Target, small ribosomal subunit protein bS16 from bacteria: MAVKIRLKRMGSKRNPFYRIVVADSRSPRDGRSIEQIGTYNPVVNPVEVKIDEEKALDWMSKGAKPSDTVRNLFSNEGIMKKFHEQKNSK
Binder, a nanobody, with both chains numbered sequentially from the first residue shown: DVQLVESGGGLVQPGGSLRLSCAASGRPISTLVMGWFRQAPGKAREFVVAIDILGVTKDAVSLEGRFTISRDNAKNTVYLQINSLRPEDTAVYYCASVAIKSGVSLDSESDYDYWGQGTLVTVSS

The two are predicted to dock like this:
């Protein structure tokens, strides 16, 4: 497995903001992400979770593995259910 | 299915401190927003404090920081530390939880899916 989907912390200590990114776990030493597919803003109210569902499903279909936290966000937004349904129907 | 059980309520004197516990089962609290609400006699239930899946907290401004939420993921338990207790803090305190998703308001009781039975805190006059 070479590709993961994880949170990348942005913003300040008092005002955190997270990007949901696809990264190659074997990437160059600079650690650049391949693509941003969403955001999580925990400090606004109501909370803001934005995920490009088509990209998330596509990357996972190619074997990308979400971290535990990303998988929880995907599950709560219904994306993991859609992924499993697509996988089972193929 | 999540079950929440509060404990630690009781009678306390003004100026004192108290720590409430909320033991969760059914799901890891690391996957949930955990919140505390309270209901004083004859009043609507009101938001106290909440903590999200990444440990980011939100508290009611009117409570002036006297209420602190913390959690222990290994024990699947959240805590409410109440300091500088006042008679108006007398209430039943409820633990609540909800899965994080877009549009959830951490301070809105209608957005929380799971609730404990409550624990009574009485601050003597």
The structures and the changes in binding discussed here are all computed by a prediction model; none of it has been measured in a laboratory.

Student: The first design makes two substitutions in CDR2, the binder's second loop: Asp52 to Tyr and Leu54 to Ile. What happens?

Tutor: Predicted binding is weaker, so the starting design stays the current lead. There, the binder's Asp52 hydrogen-bonds the target's Tyr40, while Leu54 lies against the target's Leu7, Tyr18, Tyr40 and Thr69. With both changed, the model can't place either new side chain reliably. Tyr52 gives up the acidic group that Asp52 offers Tyr40, which may contribute, but the pair was tested together and the blame can't be divided.

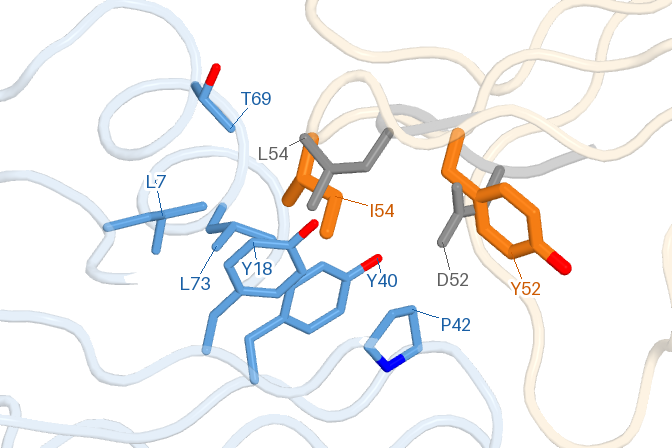
Close-up of Leu54 to Ile and Asp52 to Tyr, with the old side chains gray, the new ones orange and target residues including Tyr18, Tyr40 and Thr69 blue. These views use one predicted model apiece and draw its polar contacts as dashes; some don't hold up in repeat predictions, and the text doesn't count them.

Student: Next, Leu54 to Val in CDR2 comes with Ser102 to Asn in CDR3, the third loop. How does that pair do?

Tutor: Predicted binding is much stronger, and both substitutions carry forward into a new current lead. Val54 is smaller than Leu54 and keeps only the contacts with Tyr18 and Tyr40. At 102, the binder's backbone still hydrogen-bonds Glu77 and the residue still touches Val49, but the Asn side chain adds a hydrogen bond to Val49's backbone. That extra polar link is a likely part of the gain, though the design doesn't separate it from the change at 54.

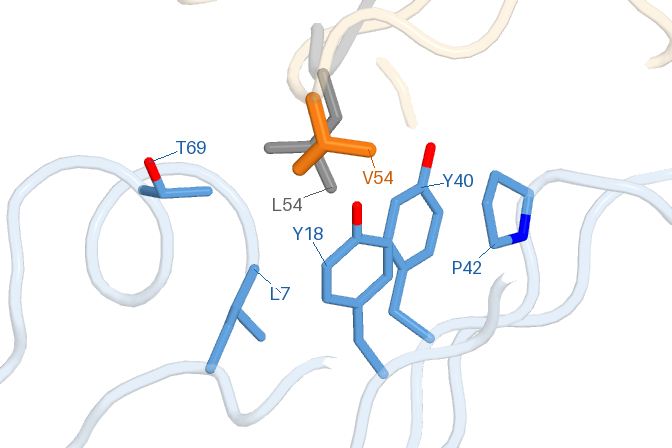
Close-up of Leu54 to Val beside the target's Tyr18 and Tyr40.

Student: Now a single substitution in CDR2: Ile53 to Ser. What does the model say?

Tutor: Predicted binding is far weaker, and the current lead stands. Ile53 sits against the target's Leu73, one greasy side chain on another. Ser53 has no dependable placement at all. Ser is small and polar, so it probably can't replace that hydrophobic contact, and since nothing else changed, the loss belongs to this position.

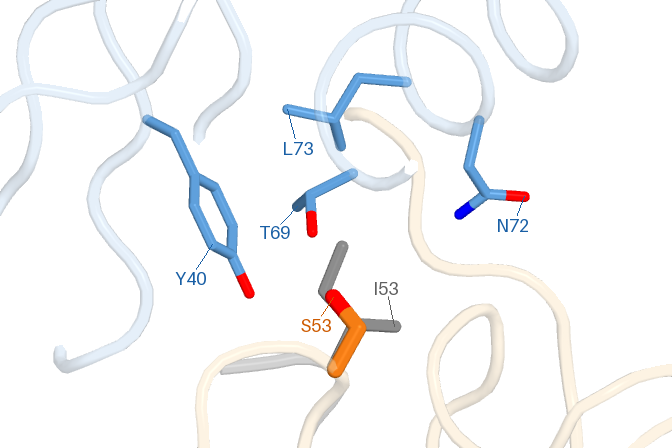
Close-up of Ile53 to Ser near the target's Thr69 and Leu73.

Student: Then three at once: Val56 to Ile in CDR2, plus Lys101 to Ala and Asp107 to Ile in CDR3. Where does that land?

Tutor: Predicted binding is reduced, and none of the three is kept. Yet some contacts grow: Ile56 reaches Pro16 as well as Pro42, and the binder's Lys58 picks up Val43. On the other side of the ledger, Asp107 had a hydrogen bond to Asn45, and Ile107 merely rests against that residue. Losing this polar bond may outweigh the added greasy contact, but the three changes can't be untangled.

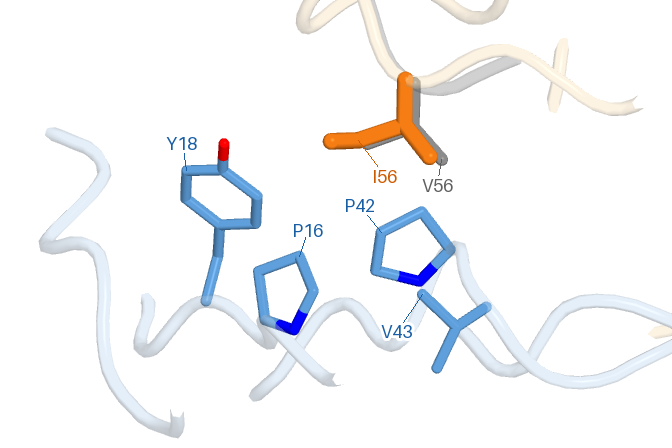
Close-up of Val56 to Ile near the target's Pro16, Pro42 and Val43.

Student: Ser105 to Asp, alone, in CDR3. How does it fare?

Tutor: Predicted binding is much weaker, so Ser105 stays. In the current lead it only grazes the target's Asn45 and Pro46, and Asp105 has no trustworthy position. Such slight contacts don't explain so large a drop. The position is evidently sensitive in the prediction, but the reason isn't visible.

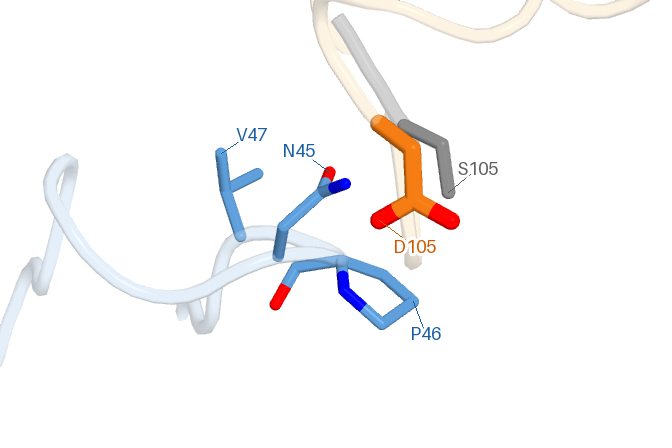
Close-up of Ser105 to Asp, laid onto the earlier design's pose, beside the target's Asn45 and Pro46.

Student: Moving to CDR1, the first loop, the substitution is Thr31 to His. What changes?

Tutor: Predicted binding is improved, and His31 joins the current lead. Thr31 touches only Asn72. His31 keeps that contact, adds a backbone hydrogen bond to Asn72, and reaches Asp68 with both a hydrogen bond and side-chain contact. A larger, polar ring that can carry positive charge plausibly suits acidic Asp68. This was the only substitution, so the gain is its own.

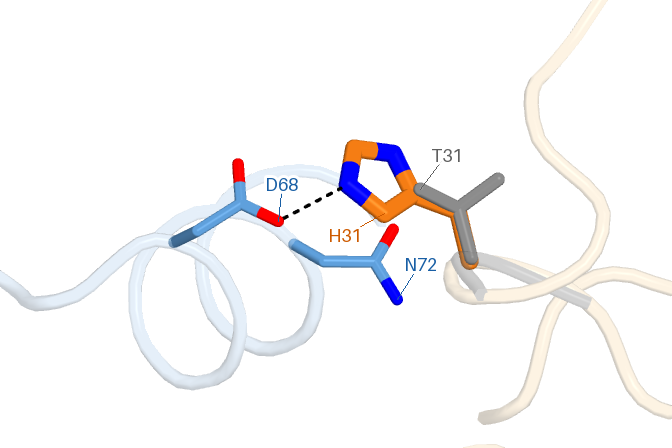
Close-up of Thr31 to His beside the target's Asp68 and Asn72.

Student: Three more together: Val54 to Phe in CDR2, with Asn102 to Ile and Gly103 to His in CDR3. What is the result?

Tutor: Predicted binding falls sharply, and the current lead is unchanged. Before, Val54 meets Tyr18 and Tyr40, Asn102 bonds to Val49 and Glu77, and Gly103 forms a backbone-to-backbone hydrogen bond with Val47. None of the three replacements is placed with confidence. Ile102 can't make a side-chain hydrogen bond as Asn102 does, which may be one cost among several.

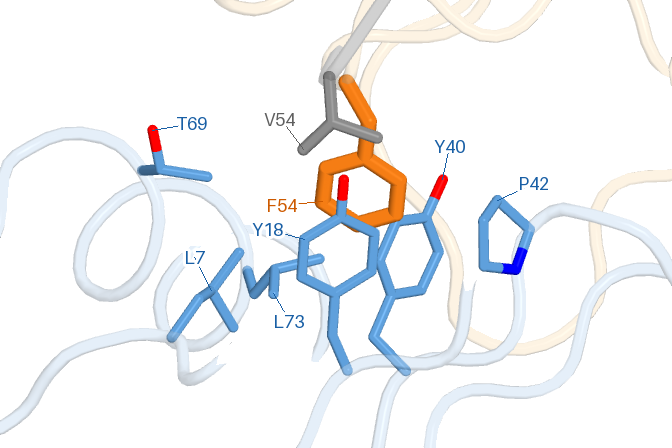
Close-up of Val54 to Phe, laid onto the earlier design's pose, near the target's Tyr18 and Tyr40.

Student: Two in CDR2: Val54 to Glu and Val56 to Gln. Does the model accept them?

Tutor: It doesn't: predicted binding is far weaker, and both Val residues remain. Val54 touches Tyr18 and Tyr40, and Val56 touches Pro42. Neither Glu54 nor Gln56 finds a clear position. Putting a charged and a polar side chain where two hydrophobic ones sat is the probable trouble, though the shares of each are unknown.

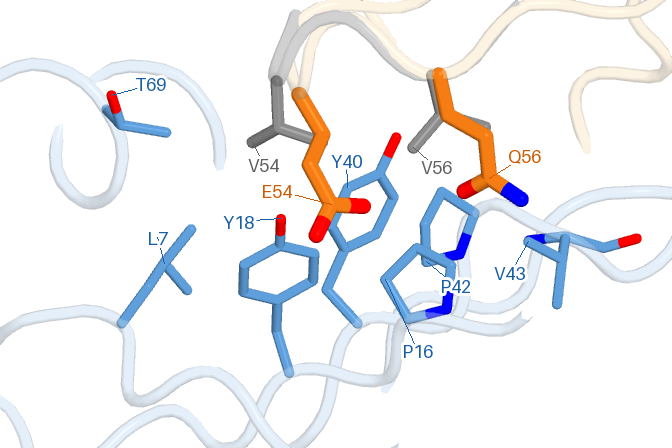
Close-up of Val54 to Glu and Val56 to Gln, laid onto the earlier design's pose, near the target's Tyr18, Tyr40 and Pro42.

Student: Ile53 to Ser comes up again, now that His31 is in the current lead. Is the answer different?

Tutor: It is the same: predicted binding is much reduced. Ile53 now touches Tyr40 as well as Leu73, and Ser53 holds neither. Ile100, over in CDR3, also loses its contact with Val47. The repeat supports the earlier inference that a small polar side chain can't fill in for Ile here.

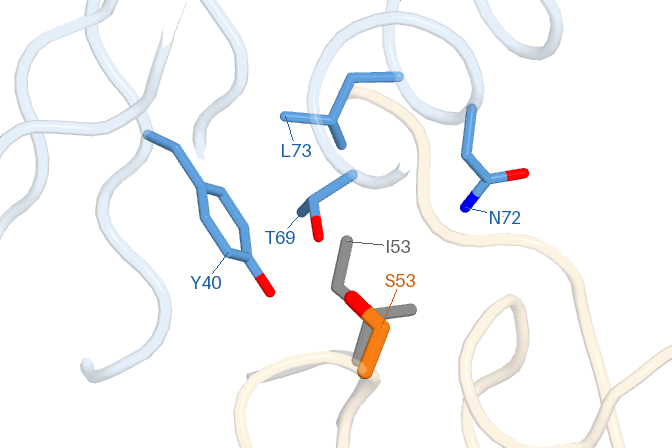
Close-up of Ile53 to Ser in the design carrying His31, near the target's Tyr40 and Leu73.

Student: What about a large aromatic there? This design has Ile53 to Tyr, with Gly103 to Lys and Asp107 to Arg in CDR3.

Tutor: Predicted binding is far weaker, so all three are dropped. The contact list alone wouldn't suggest it. Tyr53 touches Tyr40, Thr69 and Leu73, Lys103 keeps the backbone bond to Val47, and Lys58 gains contacts with Pro42, Val43 and Val44. The visible loss is Asp107's hydrogen bond to Asn45, since Arg107 only lies against that residue. That may matter, but it hardly accounts for the whole drop.

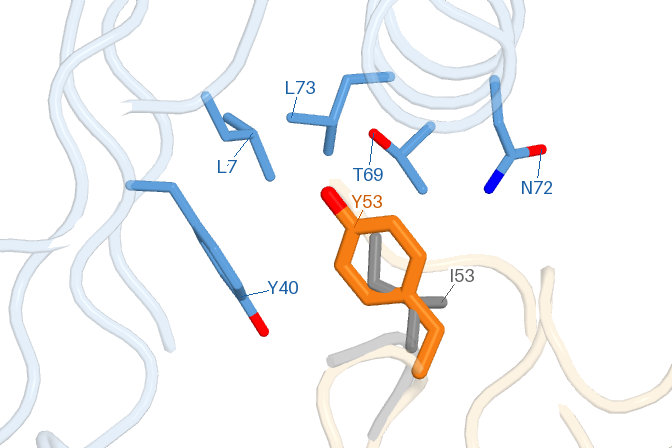
Close-up of Ile53 to Tyr near the target's Tyr40, Thr69 and Leu73.

Student: Here is a gentler change at the same place, Ile53 to Leu, joined by Lys101 to Ser and Leu106 to Met in CDR3. How does it score?

Tutor: Predicted binding is again much weaker, and the current lead holds. Leu53 swaps the contacts with Tyr40 and Leu73 for one with Thr69. Met106 still touches Val47 but lacks the backbone hydrogen bond that Leu106 makes to Asn45. Residue 101 grazes the same neighbors either way. Leu is as greasy as Ile, so a difference in shape may count at 53, but the design can't prove it.

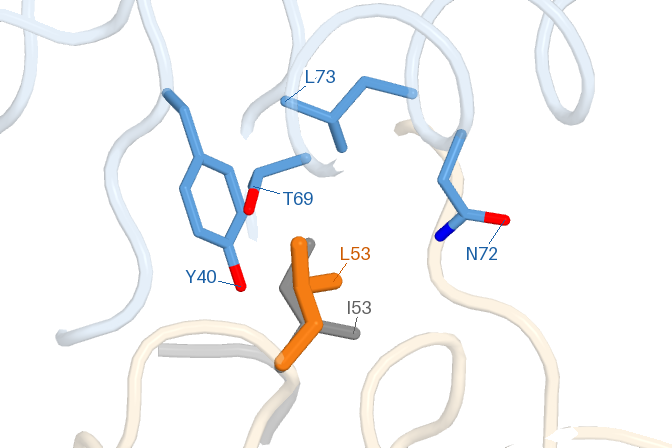
Close-up of Ile53 to Leu near the target's Tyr40, Thr69 and Leu73.

Student: Three substitutions among hydrophobic residues: Ile29 to Val in CDR1, with Val98 to Met and Ile100 to Val in CDR3. What follows?

Tutor: Predicted binding is stronger, and all three enter the current lead. Residues 29 and 98 have no lasting contact with the target before or after. Val100 keeps Tyr40 and the backbone hydrogen bond to Asn76 but gives up Val47, which Val104 now touches. Leu106 loses its contact with Val47, and Asp107 its bond to Asn45. The contacts don't explain the gain, and it can't be assigned to one substitution.

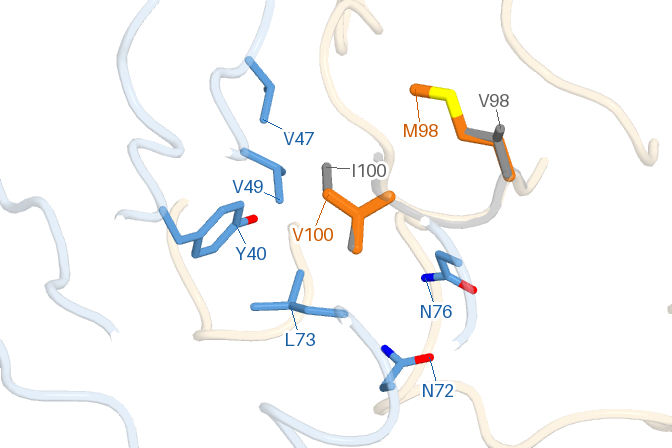
Close-up of Ile100 to Val and Val98 to Met near the target's Tyr40, Val47 and Asn76.

Student: Two in CDR3: Lys101 to Arg and Ser108 to Asp. Any effect?

Tutor: Predicted binding is essentially unchanged, so the current lead is kept as it was. Lys101 only brushes the target, and Arg101 does much the same near Val47, Val49 and Glu77. Residue 108 has no steady contact in either form. Arg preserves the positive charge of Lys, which fits the flat result.

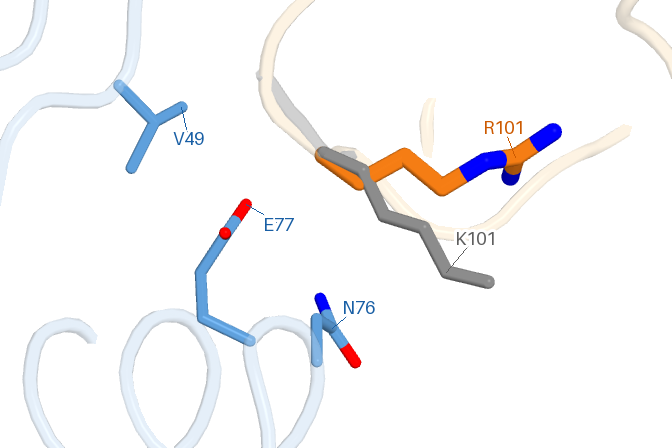
Close-up of Lys101 to Arg near the target's Val49, Asn76 and Glu77.

Student: Now bigger side chains: Val54 to Leu in CDR2, with Val100 to Tyr and Ser105 to Phe in CDR3. What does the prediction give?

Tutor: Predicted binding is far weaker, despite a longer list of contacts. Leu54 regains Leu7, Tyr100 spreads over Tyr40, Val47, Val49 and Leu73, and Phe105 covers Asn45 and Pro46. In exchange, Ser105's hydrogen bond to Asn45 goes, and Ile53 loses Tyr40. The added bulk may disturb the fit, but which residue is responsible stays open. More contact isn't automatically better.

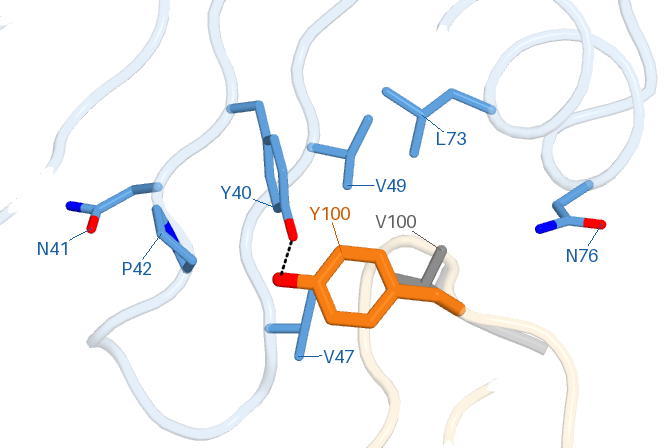
Close-up of Val100 to Tyr near the target's Tyr40, Val47, Val49 and Leu73.

Student: Another CDR3 set: Ala99 to Leu, Asn102 to Ile and Gly103 to Ala. How does it compare?

Tutor: Predicted binding drops a great deal, and the current lead remains. Leu99 gains Asn76, but Ile102 loses both links to Val49, keeping its backbone bond to Glu77. Ala103 no longer makes the backbone pairing with Val47. Further off, Arg27 loses its hydrogen bond to Asn72. The missing polar links are a reasonable suspect, shared among three substitutions.

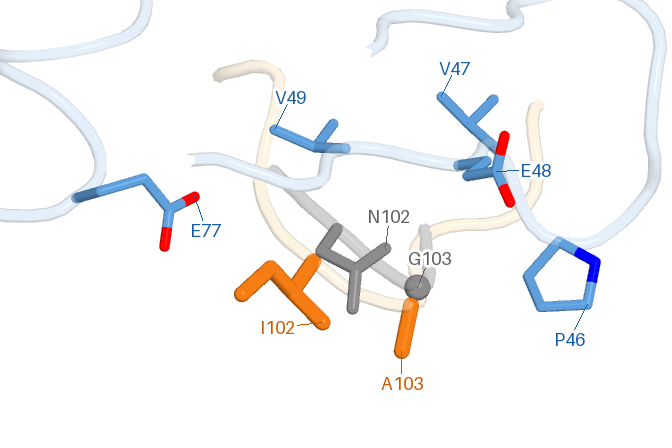
Close-up of Asn102 to Ile and Gly103 to Ala near the target's Val47, Val49 and Glu77.

Student: Val54 to Ala, by itself. What does trimming that side chain do?

Tutor: Predicted binding is much weaker, and Val54 stays. Val54 touches both Tyr18 and Tyr40, whereas Ala54 reaches only Tyr18. Ala is probably too small to fill the space between binder and target. With no other change present, this one isolates the value of Val over Ala.

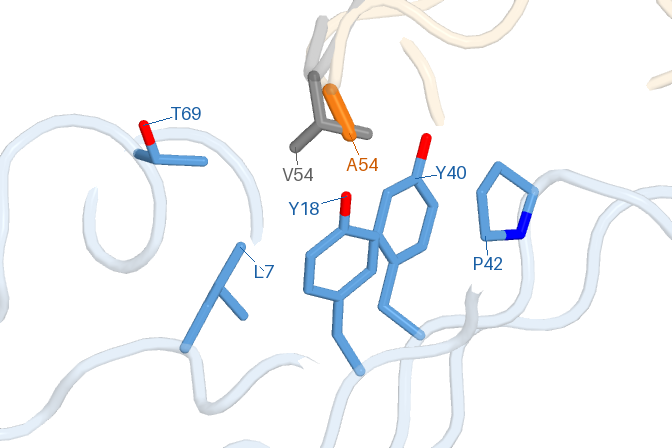
Close-up of Val54 to Ala near the target's Tyr18 and Tyr40.

Student: Next, His31 to Asn in CDR1, with Asn102 to Lys and Gly103 to Lys in CDR3. Where does predicted binding go?

Tutor: It goes down steeply, and the three are set aside. Asn31 keeps Asn72 but loses Asp68. Lys102 lies against Glu77, an opposite charge, yet the side-chain bond to Val49's backbone is gone. Lys103 loses the backbone pairing with Val47. The lost hydrogen bonds probably cost more than the new charge contact returns, though no single change can be blamed.

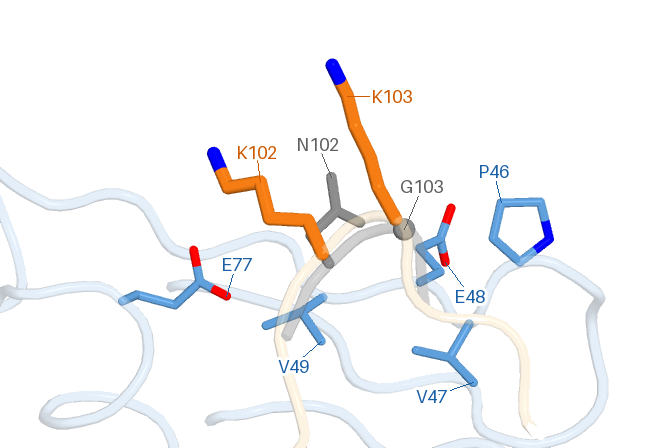
Close-up of Asn102 to Lys and Gly103 to Lys near the target's Val47, Val49 and Glu77.

Student: And Ser105 to Glu, alone in CDR3?

Tutor: Predicted binding is about the same, so there is no reason to replace the current lead. Ser105 hydrogen-bonds Asn45; Glu105 instead rests against Asn45 and Pro46. The new contacts may roughly offset the lost bond. Asp failed here in an earlier lead, so negative charge alone can't be the explanation for that failure.

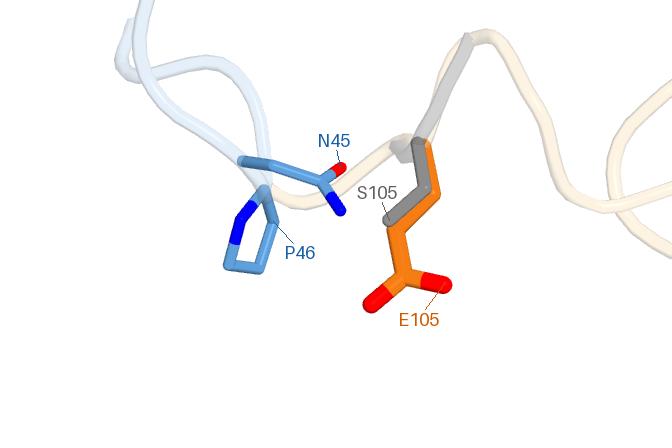
Close-up of Ser105 to Glu beside the target's Asn45 and Pro46.

Student: Which design is best overall, then?

Tutor: It is the current lead with His31, Val29, Val54, Met98, Val100 and Asn102, and its predicted binding is much stronger than the starting design's.
Best design: DVQLVESGGGLVQPGGSLRLSCAASGRPVSHLVMGWFRQAPGKAREFVVAIDIVGVTKDAVSLEGRFTISRDNAKNTVYLQINSLRPEDTAVYYCASMAVKNGVSLDSESDYDYWGQGTLVTVSS

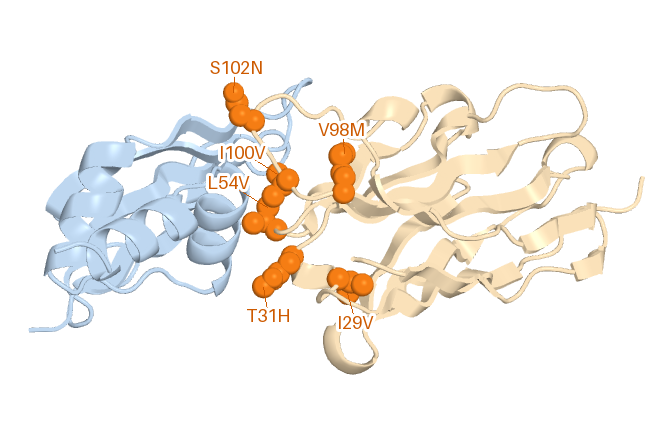
The whole final complex, with the target pale blue, the binder pale orange and the side chains that differ from the start shown as orange spheres.

Student: So what does this target want from a binder?

Tutor: The predictions favor a compact greasy patch in CDR2, framed by precise hydrogen bonds from CDR1 and CDR3.

In CDR2, keep Ile53 against Tyr40, Thr69 and Leu73. Ser fails there twice on its own; Tyr and Leu fail only in company, so the case against them is weaker. Val54 suits Tyr18 and Tyr40: Ala alone is too little, while Leu, Ile, Phe and Glu appear only in losing combinations. Val56 against Pro42 and Asp52 bonded to Tyr40 are also best left alone, on similarly mixed evidence.

In CDR1, His31 is the clearest gain, reaching Asp68 and Asn72.

In CDR3, position 102 wants a side chain that can hydrogen-bond Val49's backbone, as Asn does; Ile and Lys appear only in designs that lose. Gly103 pairs with Val47 through its backbone, and every design replacing it does badly, always alongside other changes. Val100 is favored over Tyr, again without isolation. Position 105 accepts Ser or Glu, while Asp did badly in an earlier lead. Lys101 can probably become Arg.

Avoid polar or undersized side chains in the greasy patch, and avoid trading hydrogen bonds for bulk. Several designs gain contacts and still lose predicted binding.